# Side-chain choices in a minibinder against a flavodoxin-like domain

The chemical problem at this site is that oily and charged groups lie close together. The target, a flavodoxin-like domain-containing protein from Campylobacterales, presents aromatic and aliphatic side chains among arginines, lysines and aspartates. A binder has to cover nonpolar surface without stripping water from charges it cannot pair.

Target sequence: MKEKTRSRRDFLHLASKMTSVSIAAFSFGCSIKPSIEKNSTKTALLYGTRYGATKDTAQWIAKGAGDNLDILDIETVDLNTIADRYDMFIIGSGVWIDGVHIRMKELLSAKTNQIEPKIIAAFIVCGTTGKDKAGKKRIEGYFDRFFQPLNNRPPRLAYFGGRMNISKLSEKDRKLLENFYRNILKREFKDWDRTDPKAAKSFGAKISQTAIS

Starting binder, 68 residues: DDDDEERRFEILLAILDITVDLLDIFGNDPSEEIINSILAVLVARFGKDVPAKDQREAIKYIVKWRNE

A model of the two together, with the target as the first chain:
């Protein structure tokens, strides 16, 4: 008898976590006092994108918030200094097969104390639409992964649909998704676009209203 | 039609998420015993929608993907 109970216990723990993710939906914390609006207040919209859908969504959010923020790709910033260069942050990430963008996770883990108090909103871009209970639960799981390094969830959260642009996929990602469409979805693997510029602009406008007023 | 496509796409996402989460716990080179345990979790949830053979193939493709 060489089977280890550790393996069975680990499965039961994970399966329980996946079926009860909705329990993590506690209050999103603090009443956000209006930030002290100064002529020199600097806000960054910091995003991680793999194939562009999150970049486009970040740009739409910024349009909704007005022209008072810098839009920064996480790949282009110095993770050691970025938290100190801005007064407020909007953070966003695509959720791919391997999760939230690695540099975004690195920033939140390494600079938790410096950046967490400055995060005024966060968003994800993902495949699920969140229209049904299963999709809503999946989105909560994505938020749990994104914010795992933080002590509290950001005060304003949104999620947006992504898109499938097959021509941009790495060969590795394309092979996996092609097999899944054939074997699980039973449909042709083709492009689709669930991005939502109007909802993204609305989210930006709400951030601007609450962070300024 | 859109509801059926949405439902099947959510099943695809669930199989991906569940399998990746379990591989994060057990490593990228799972034994057959681990693979069978992952399959049991998936079949319990999706056996009426996706044949067990297809779910097993999906697990093997994810394992291959993780190791490339």
């Amino acid at each position: 008898m060489k089977e280890k109970t550790r393996s069975r216990r680990d499965f039961l723990h994970l399966a329980s976590k996946m079926t009860s993710v909705s329990i993590a939906a506690f209050s999103f914390g603090c009443s956000i006092k209006p930030s002290i609006e100064k002529n020199s207040t600097k806000t960054a919209l910091l995003y991680g994108t793999r194939y562009g859908a999150t970049k486009d969504t970040a740009q739409w959010i910024a349009k909704g918030a007005g022209d008072n923020l810098d839009i920064l790709d996480i790949e282009t910033v110095d993770l050691n200094t970025i938290a100190d260069r801005y007064d407020m942050f909007i953070i966003g990430s695509g959720v791919w097969i391997d999760g939230v963008h690695i540099r975004m996770k690195e920033l939140l883990s390494a600079k938790t104390n410096q950046i967490e108090p400055k995060i005024i909103a966060a968003f994800i871009v993902c495949g699920t639409t969140g229209k049904d209970k299963a999709g809503k639960k999946r989105i909560e799981g994505y938020f749990d992964r994104f914010f795992q390094p933080l002590n509290n969830r950001p005060p304003r959260l949104a999620y947006f649909g992504g898109r499938m642009n097959i021509s941009k996929l790495s060969e590795k990602d394309r092979k996996l998704l092609e097999n899944f469409y054939r074997n699980i979805l039973k449909r042709e693997f083709k492009d689709w676009d669930r991005t939502d510029p109007k909802a993204a602009k609305s989210f930006g406008a709400k951030i601007s209203q609450t962070a300024i007023s | 039609d859109d509801d059926d496509e949405e439902r099947r796409f959510e099943i695809l996402l669930a199989i991906l998420d569940i399998t990746v989460d379990l591989l994060d716990i057990f490593g990228n080179d799972p034994s057959e015993e681990i693979i069978n345990s992952i399959l049991a979790v998936l079949v319990a949830r999706f056996g009426k929608d996706v044949p067990a053979k297809d779910q097993r193939e999906a697990i093997k493709y994810i394992v291959k993907w993780r190791n490339e």

All structures and outcomes here are computed predictions, and none has been checked by measurement. Each mutant is built on and compared with the best design so far, called the reference, which is initially the starting binder.

## L12E

Binder L12, in helix 1, rests against target F180, Y181 and L185. Carrying L12E, the design is probably a far weaker binder than the reference. No reliable bound pose emerges, likely because a carboxylate is costly to bury among nonpolar side chains.

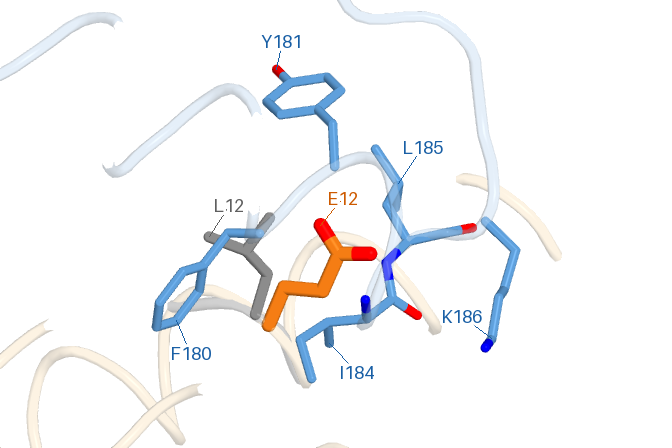
L12E laid onto the reference pose near target F180, Y181 and L185, with the old side chain gray, the new one orange and target residues blue. These views use one predicted model apiece and draw its polar contacts as dashes; the discussion ignores those that don't recur across predictions.

## L13F

Next along the helix, binder L13 touches target G127, T128 and R138. With L13F in place, the binder is predicted to match the reference. The ring keeps only the G127 contact, which binder F9 loses, while binder E6 reaches target K131. The interface seems able to adjust around a ring without profiting from it, so leucine stays.

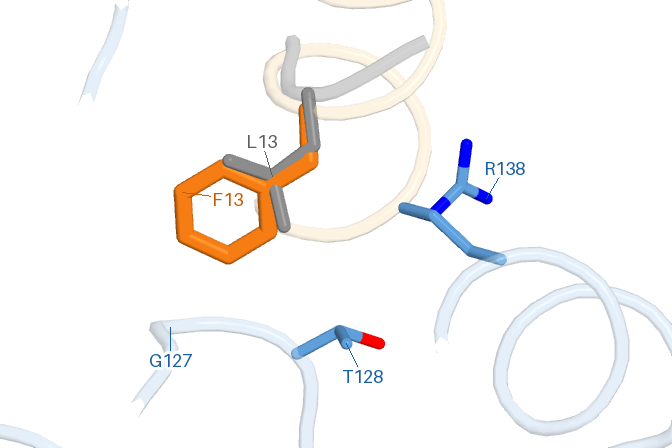
L13F beside target G127, T128 and R138.

## L13M

Methionine now replaces the same leucine against target G127, T128 and R138. Following L13M, the target is expected to be bound far worse than by the reference. The mutant cannot be placed with confidence. A flexible, unbranched chain may pack less firmly than leucine or a ring, though the contacts do not explain so large a loss.

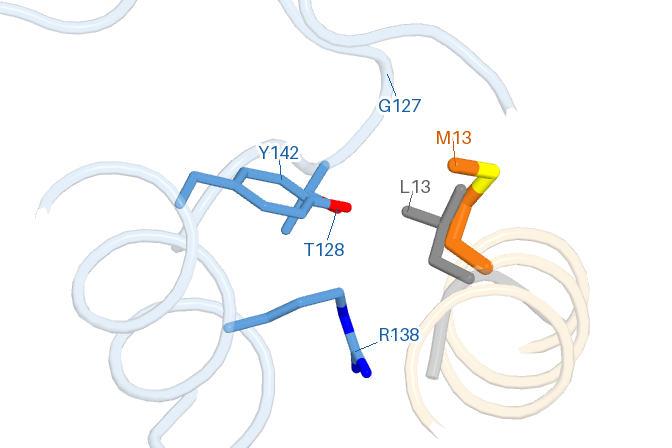
L13M with target G127, T128, R138 and Y142.

## F9S

Binder F9, also in helix 1, lies against target G127, L185, W192 and R194. Introduced into the binder, F9S gives a predicted affinity that is severely compromised. The binding mode becomes uncertain, presumably because a small polar serine cannot fill the space the ring occupies.

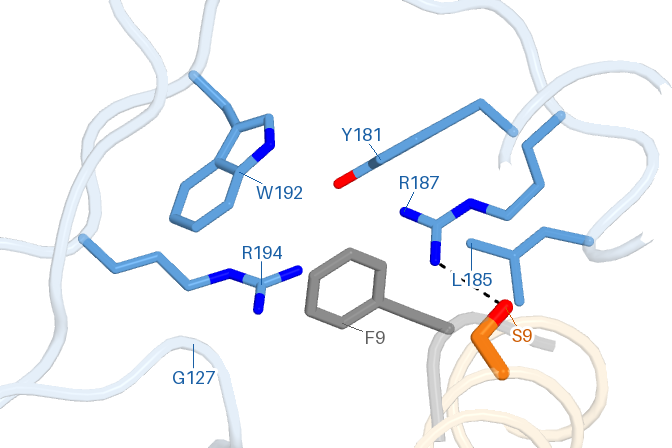
F9S among target G127, L185, W192 and R194.

## W65Y

In helix 3, binder W65 contacts target I97, D98, K172 and L176, with a hydrogen bond to D173 and a backbone hydrogen bond to K172. With W65Y in place, modelled binding stays about level. Tyrosine preserves these contacts and adds a hydrogen bond to target R50. It appears to be a fair substitute, being another ring that can donate a hydrogen bond, but the reference keeps tryptophan.

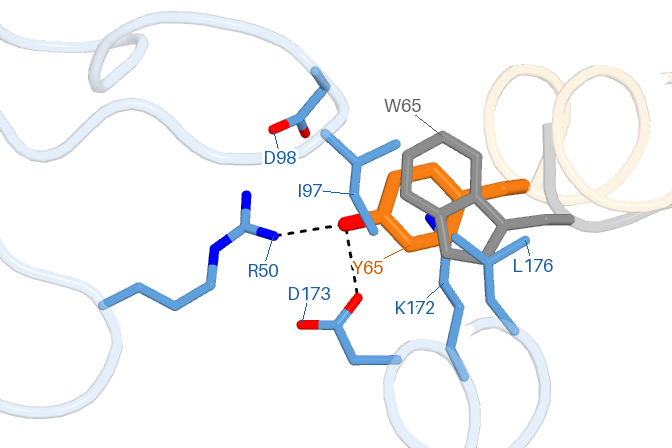
W65Y with target R50, I97, D98, K172, D173 and L176.

## L13Y

This mutant puts tyrosine where binder L13 meets target G127, T128 and R138. The computed effect of L13Y on binding is neutral. Like phenylalanine, tyrosine touches only G127, and binder F9 again loses that contact. New packing of binder F9 on target Y181 and binder A58 on target I184 may compensate. The mutation is not kept.

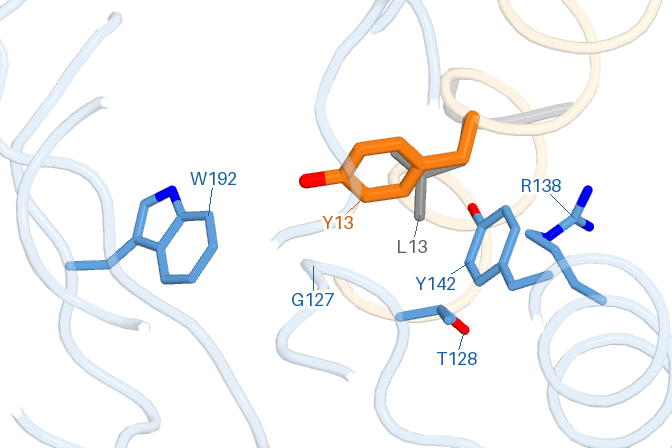
L13Y near target G127, T128, R138 and W192.

## D17F

Binder D17, in helix 1, forms a salt bridge with target R138 and both touches and hydrogen-bonds to Y142. Carrying D17F, the design is predicted to bind more weakly than the reference. It has no dependable pose, and the likely cost is that a phenyl ring can replace neither polar interaction.

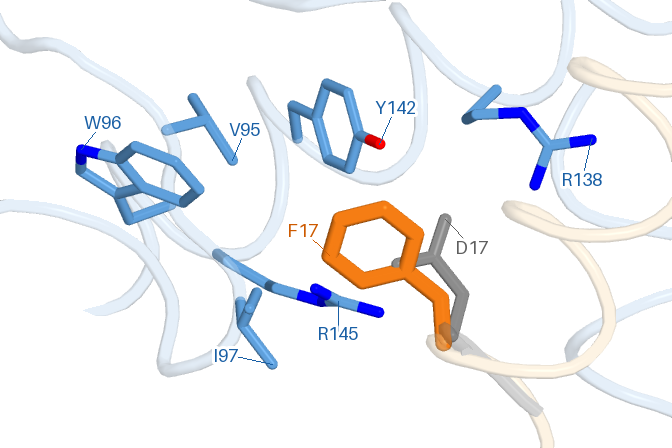
D17F laid onto the reference pose near target I97, R138, Y142 and R145.

## W65M

Here methionine replaces the binder tryptophan that spans target I97, D98, K172 and L176 and bonds to D173. With W65M in place, the binder is expected to underperform the reference by a wide margin. No convincing complex forms in the model. Given the tyrosine result, this position probably needs a broad ring, a hydrogen bond donor or both, and methionine supplies neither.

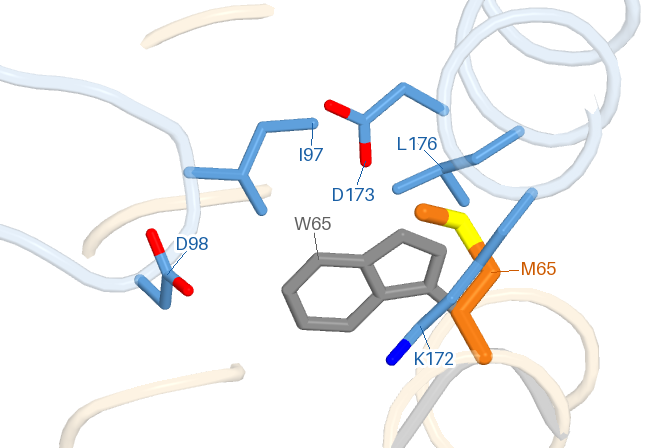
W65M overlaid on the reference pose with target I97, D98, K172, D173 and L176.

## Y61D

Binder Y61, in helix 3, leans on target N179. Following Y61D, the target is predicted to be bound better than by the reference. Aspartate makes a hydrogen bond to N179, suggesting that a compact acceptor suits this polar neighbour better than a bulky ring does. This mutant becomes the reference.

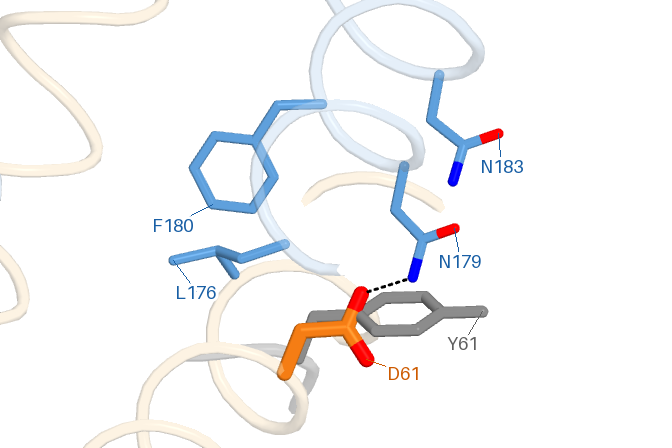
Y61D beside target L176, N179, F180 and N183.

## E68Q

The binder's last residue, E68, lies against target K172 and shares a backbone hydrogen bond with it. Introduced into the binder, E68Q leaves the predicted affinity essentially conserved. Glutamine still touches K172, but the hydrogen bond goes, as does the contact of binder L12 with target L185. The side chain's charge seems to matter little at this tip of the binder, and E68 stays.

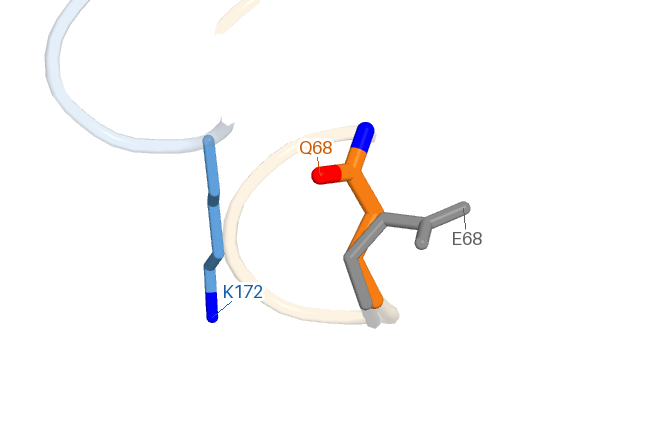
E68Q next to target K172.

## L16I

Binder L16, in helix 1, sits against target F180. With L16I in place, computed binding rises sharply. Isoleucine keeps F180 and also reaches target I97. Salt bridges appear from binder E5 to target R187 and from binder D17 to target R145, while binder R8 stops packing against target L185.

Branching closer to the backbone probably lets this side chain fit both nonpolar residues and seat the helix better. L16I joins Y61D in the reference.

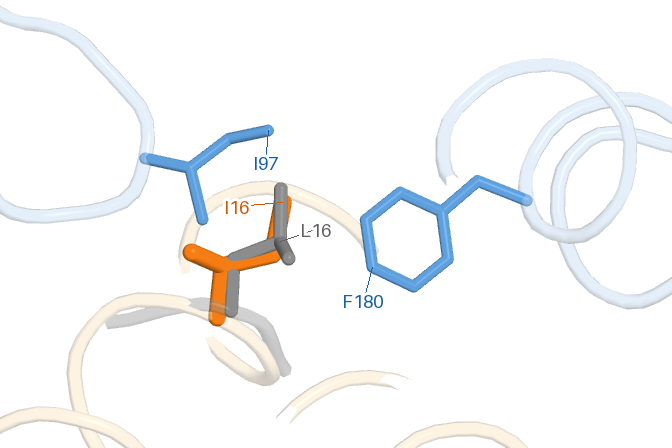
L16I with target I97 and F180.

## D17L

In this reference, binder D17 pairs with both target R138 and R145. The predicted effect of D17L on binding is negative. Leucine meets target I97, Y142 and R145, and the binder shifts. Its D3, D4 and E6 gain polar contacts, while its R8, F9 and E10 each lose an interaction. As with phenylalanine, nonpolar bulk seems a poor exchange for a carboxylate beside arginines.

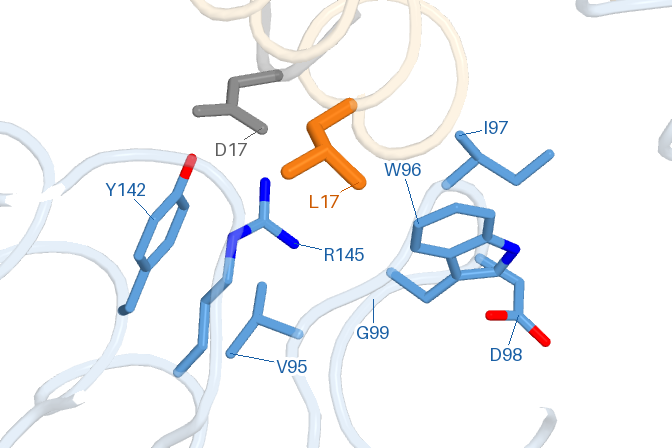
D17L near target W96, I97, Y142 and R145.

## I62E

Binder I62 meets target F180 from helix 3. Carrying I62E, the design is expected to be a much weaker binder than the reference. Its placement on the target is unreliable. The likely reason echoes L12E, since both put a charge against the nonpolar ring of F180.

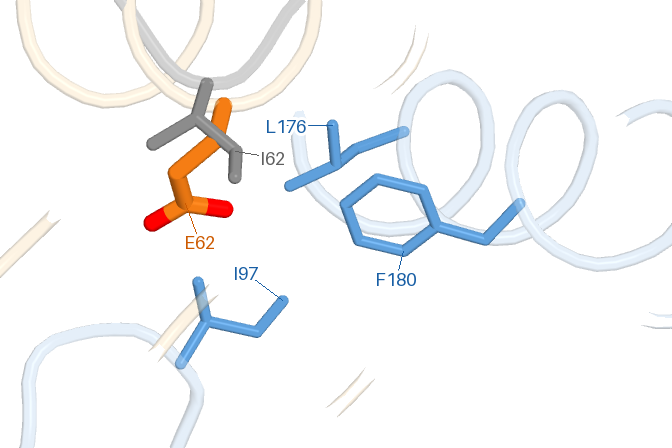
I62E laid onto the reference pose near target I97, L176 and F180.

## F9H

Binder F9 now contacts target G127 and L185. With F9H in place, the binder is predicted to underperform the reference. Histidine holds on to G127 but loses L185, which binder R8 touches again. A smaller, more polar ring probably covers this nonpolar spot less well, so phenylalanine stays.

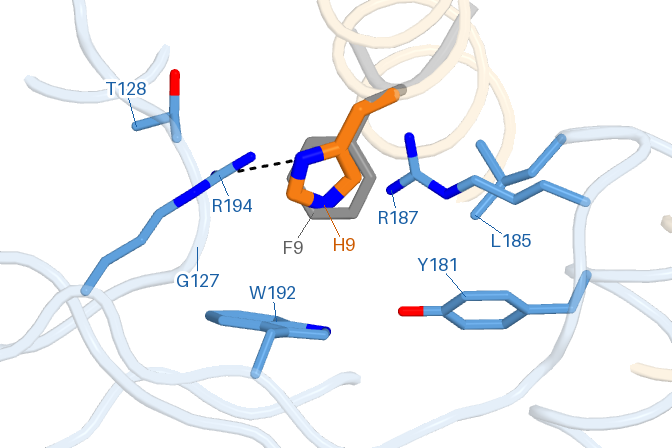
F9H among target G127, Y181, L185 and W192.

## D21Y

Binder D21, farther along helix 1, makes a salt bridge with target R145. Following D21Y, the target is expected to be bound about as well as by the reference. Tyrosine finds no lasting partner on the target, which suggests that the bridge contributes little overall. The reference is unchanged.

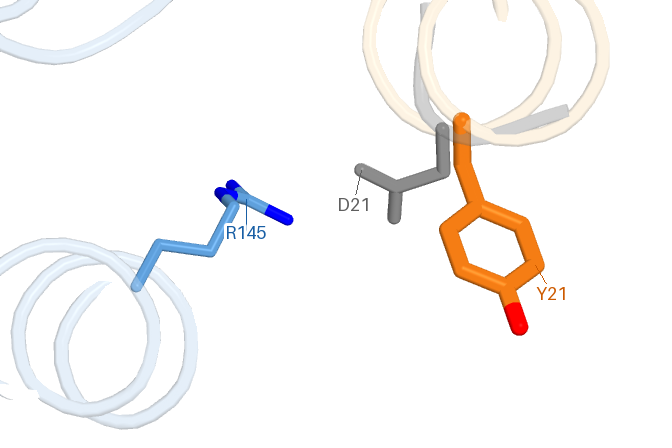
D21Y beside target R145.

## A14G

Binder A14, in helix 1, only grazes target R138. Introduced into the binder, A14G gives an improved predicted affinity. Glycine makes equally marginal contact, so the contacts do not explain the gain. Glycine usually destabilizes a helix, but losing the methyl group might leave more room near R138. The mutation is carried into the reference.

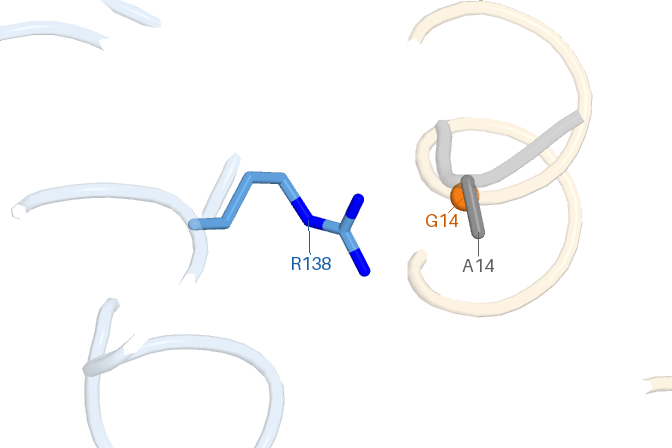
A14G next to target R138.

## D21R

This mutation reverses the charge of binder D21, the salt-bridge partner of target R145. With D21R in place, modelled binding stays roughly level. The new arginine lies against R145 despite their like charges, and binder D17 loses its bridge to target R138 and its contacts with Y142. Water may screen the repulsion, although it is unclear why the losses at D17 cost so little. D21 is retained.

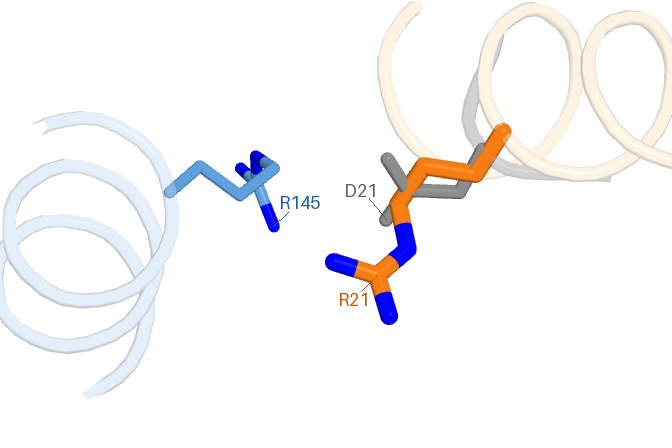
D21R with target R145.

## Y61D/L16I/A14G

The best design overall carries Y61D/L16I/A14G. It is predicted to bind far better than the starting binder, and its interface is modelled with confidence.

Final sequence: DDDDEERRFEILLGIIDITVDLLDIFGNDPSEEIINSILAVLVARFGKDVPAKDQREAIKDIVKWRNE

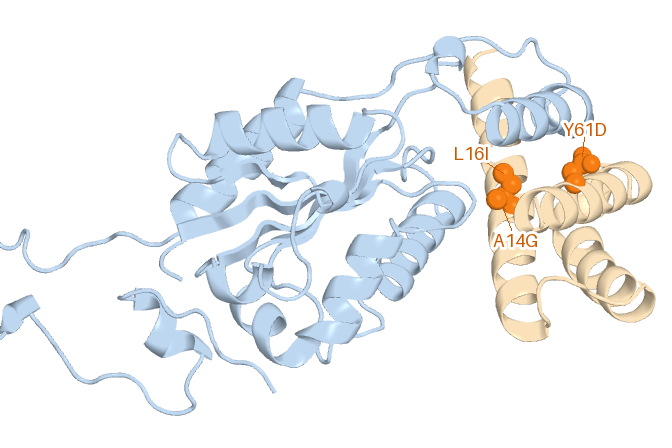
The whole final complex, with the target pale blue, the binder pale orange and the Y61D/L16I/A14G changes as orange spheres.

## What this target wants from a binder

The predictions favor a nonpolar core in which binder L12, I16 and I62 gather around target F180, while binder F9 covers target G127 and L185. Shape counts too: isoleucine is much preferred to leucine at binder position 16, and position 13 accepts leucine, phenylalanine or tyrosine. Position 65 does best with a hydrogen-bonding ring, either tryptophan or tyrosine.

Around that core, they favor aspartate at binder position 17, facing target R138, Y142 and R145, and at position 61, facing target N179. Glycine is preferred to alanine at position 14. Binder positions 21 and 68 tolerate the replacements tried.

The changes predicted to be worth avoiding are glutamate at binder positions 12 or 62, smaller polar residues at 9, methionine at 13 or 65, and nonpolar residues at 17.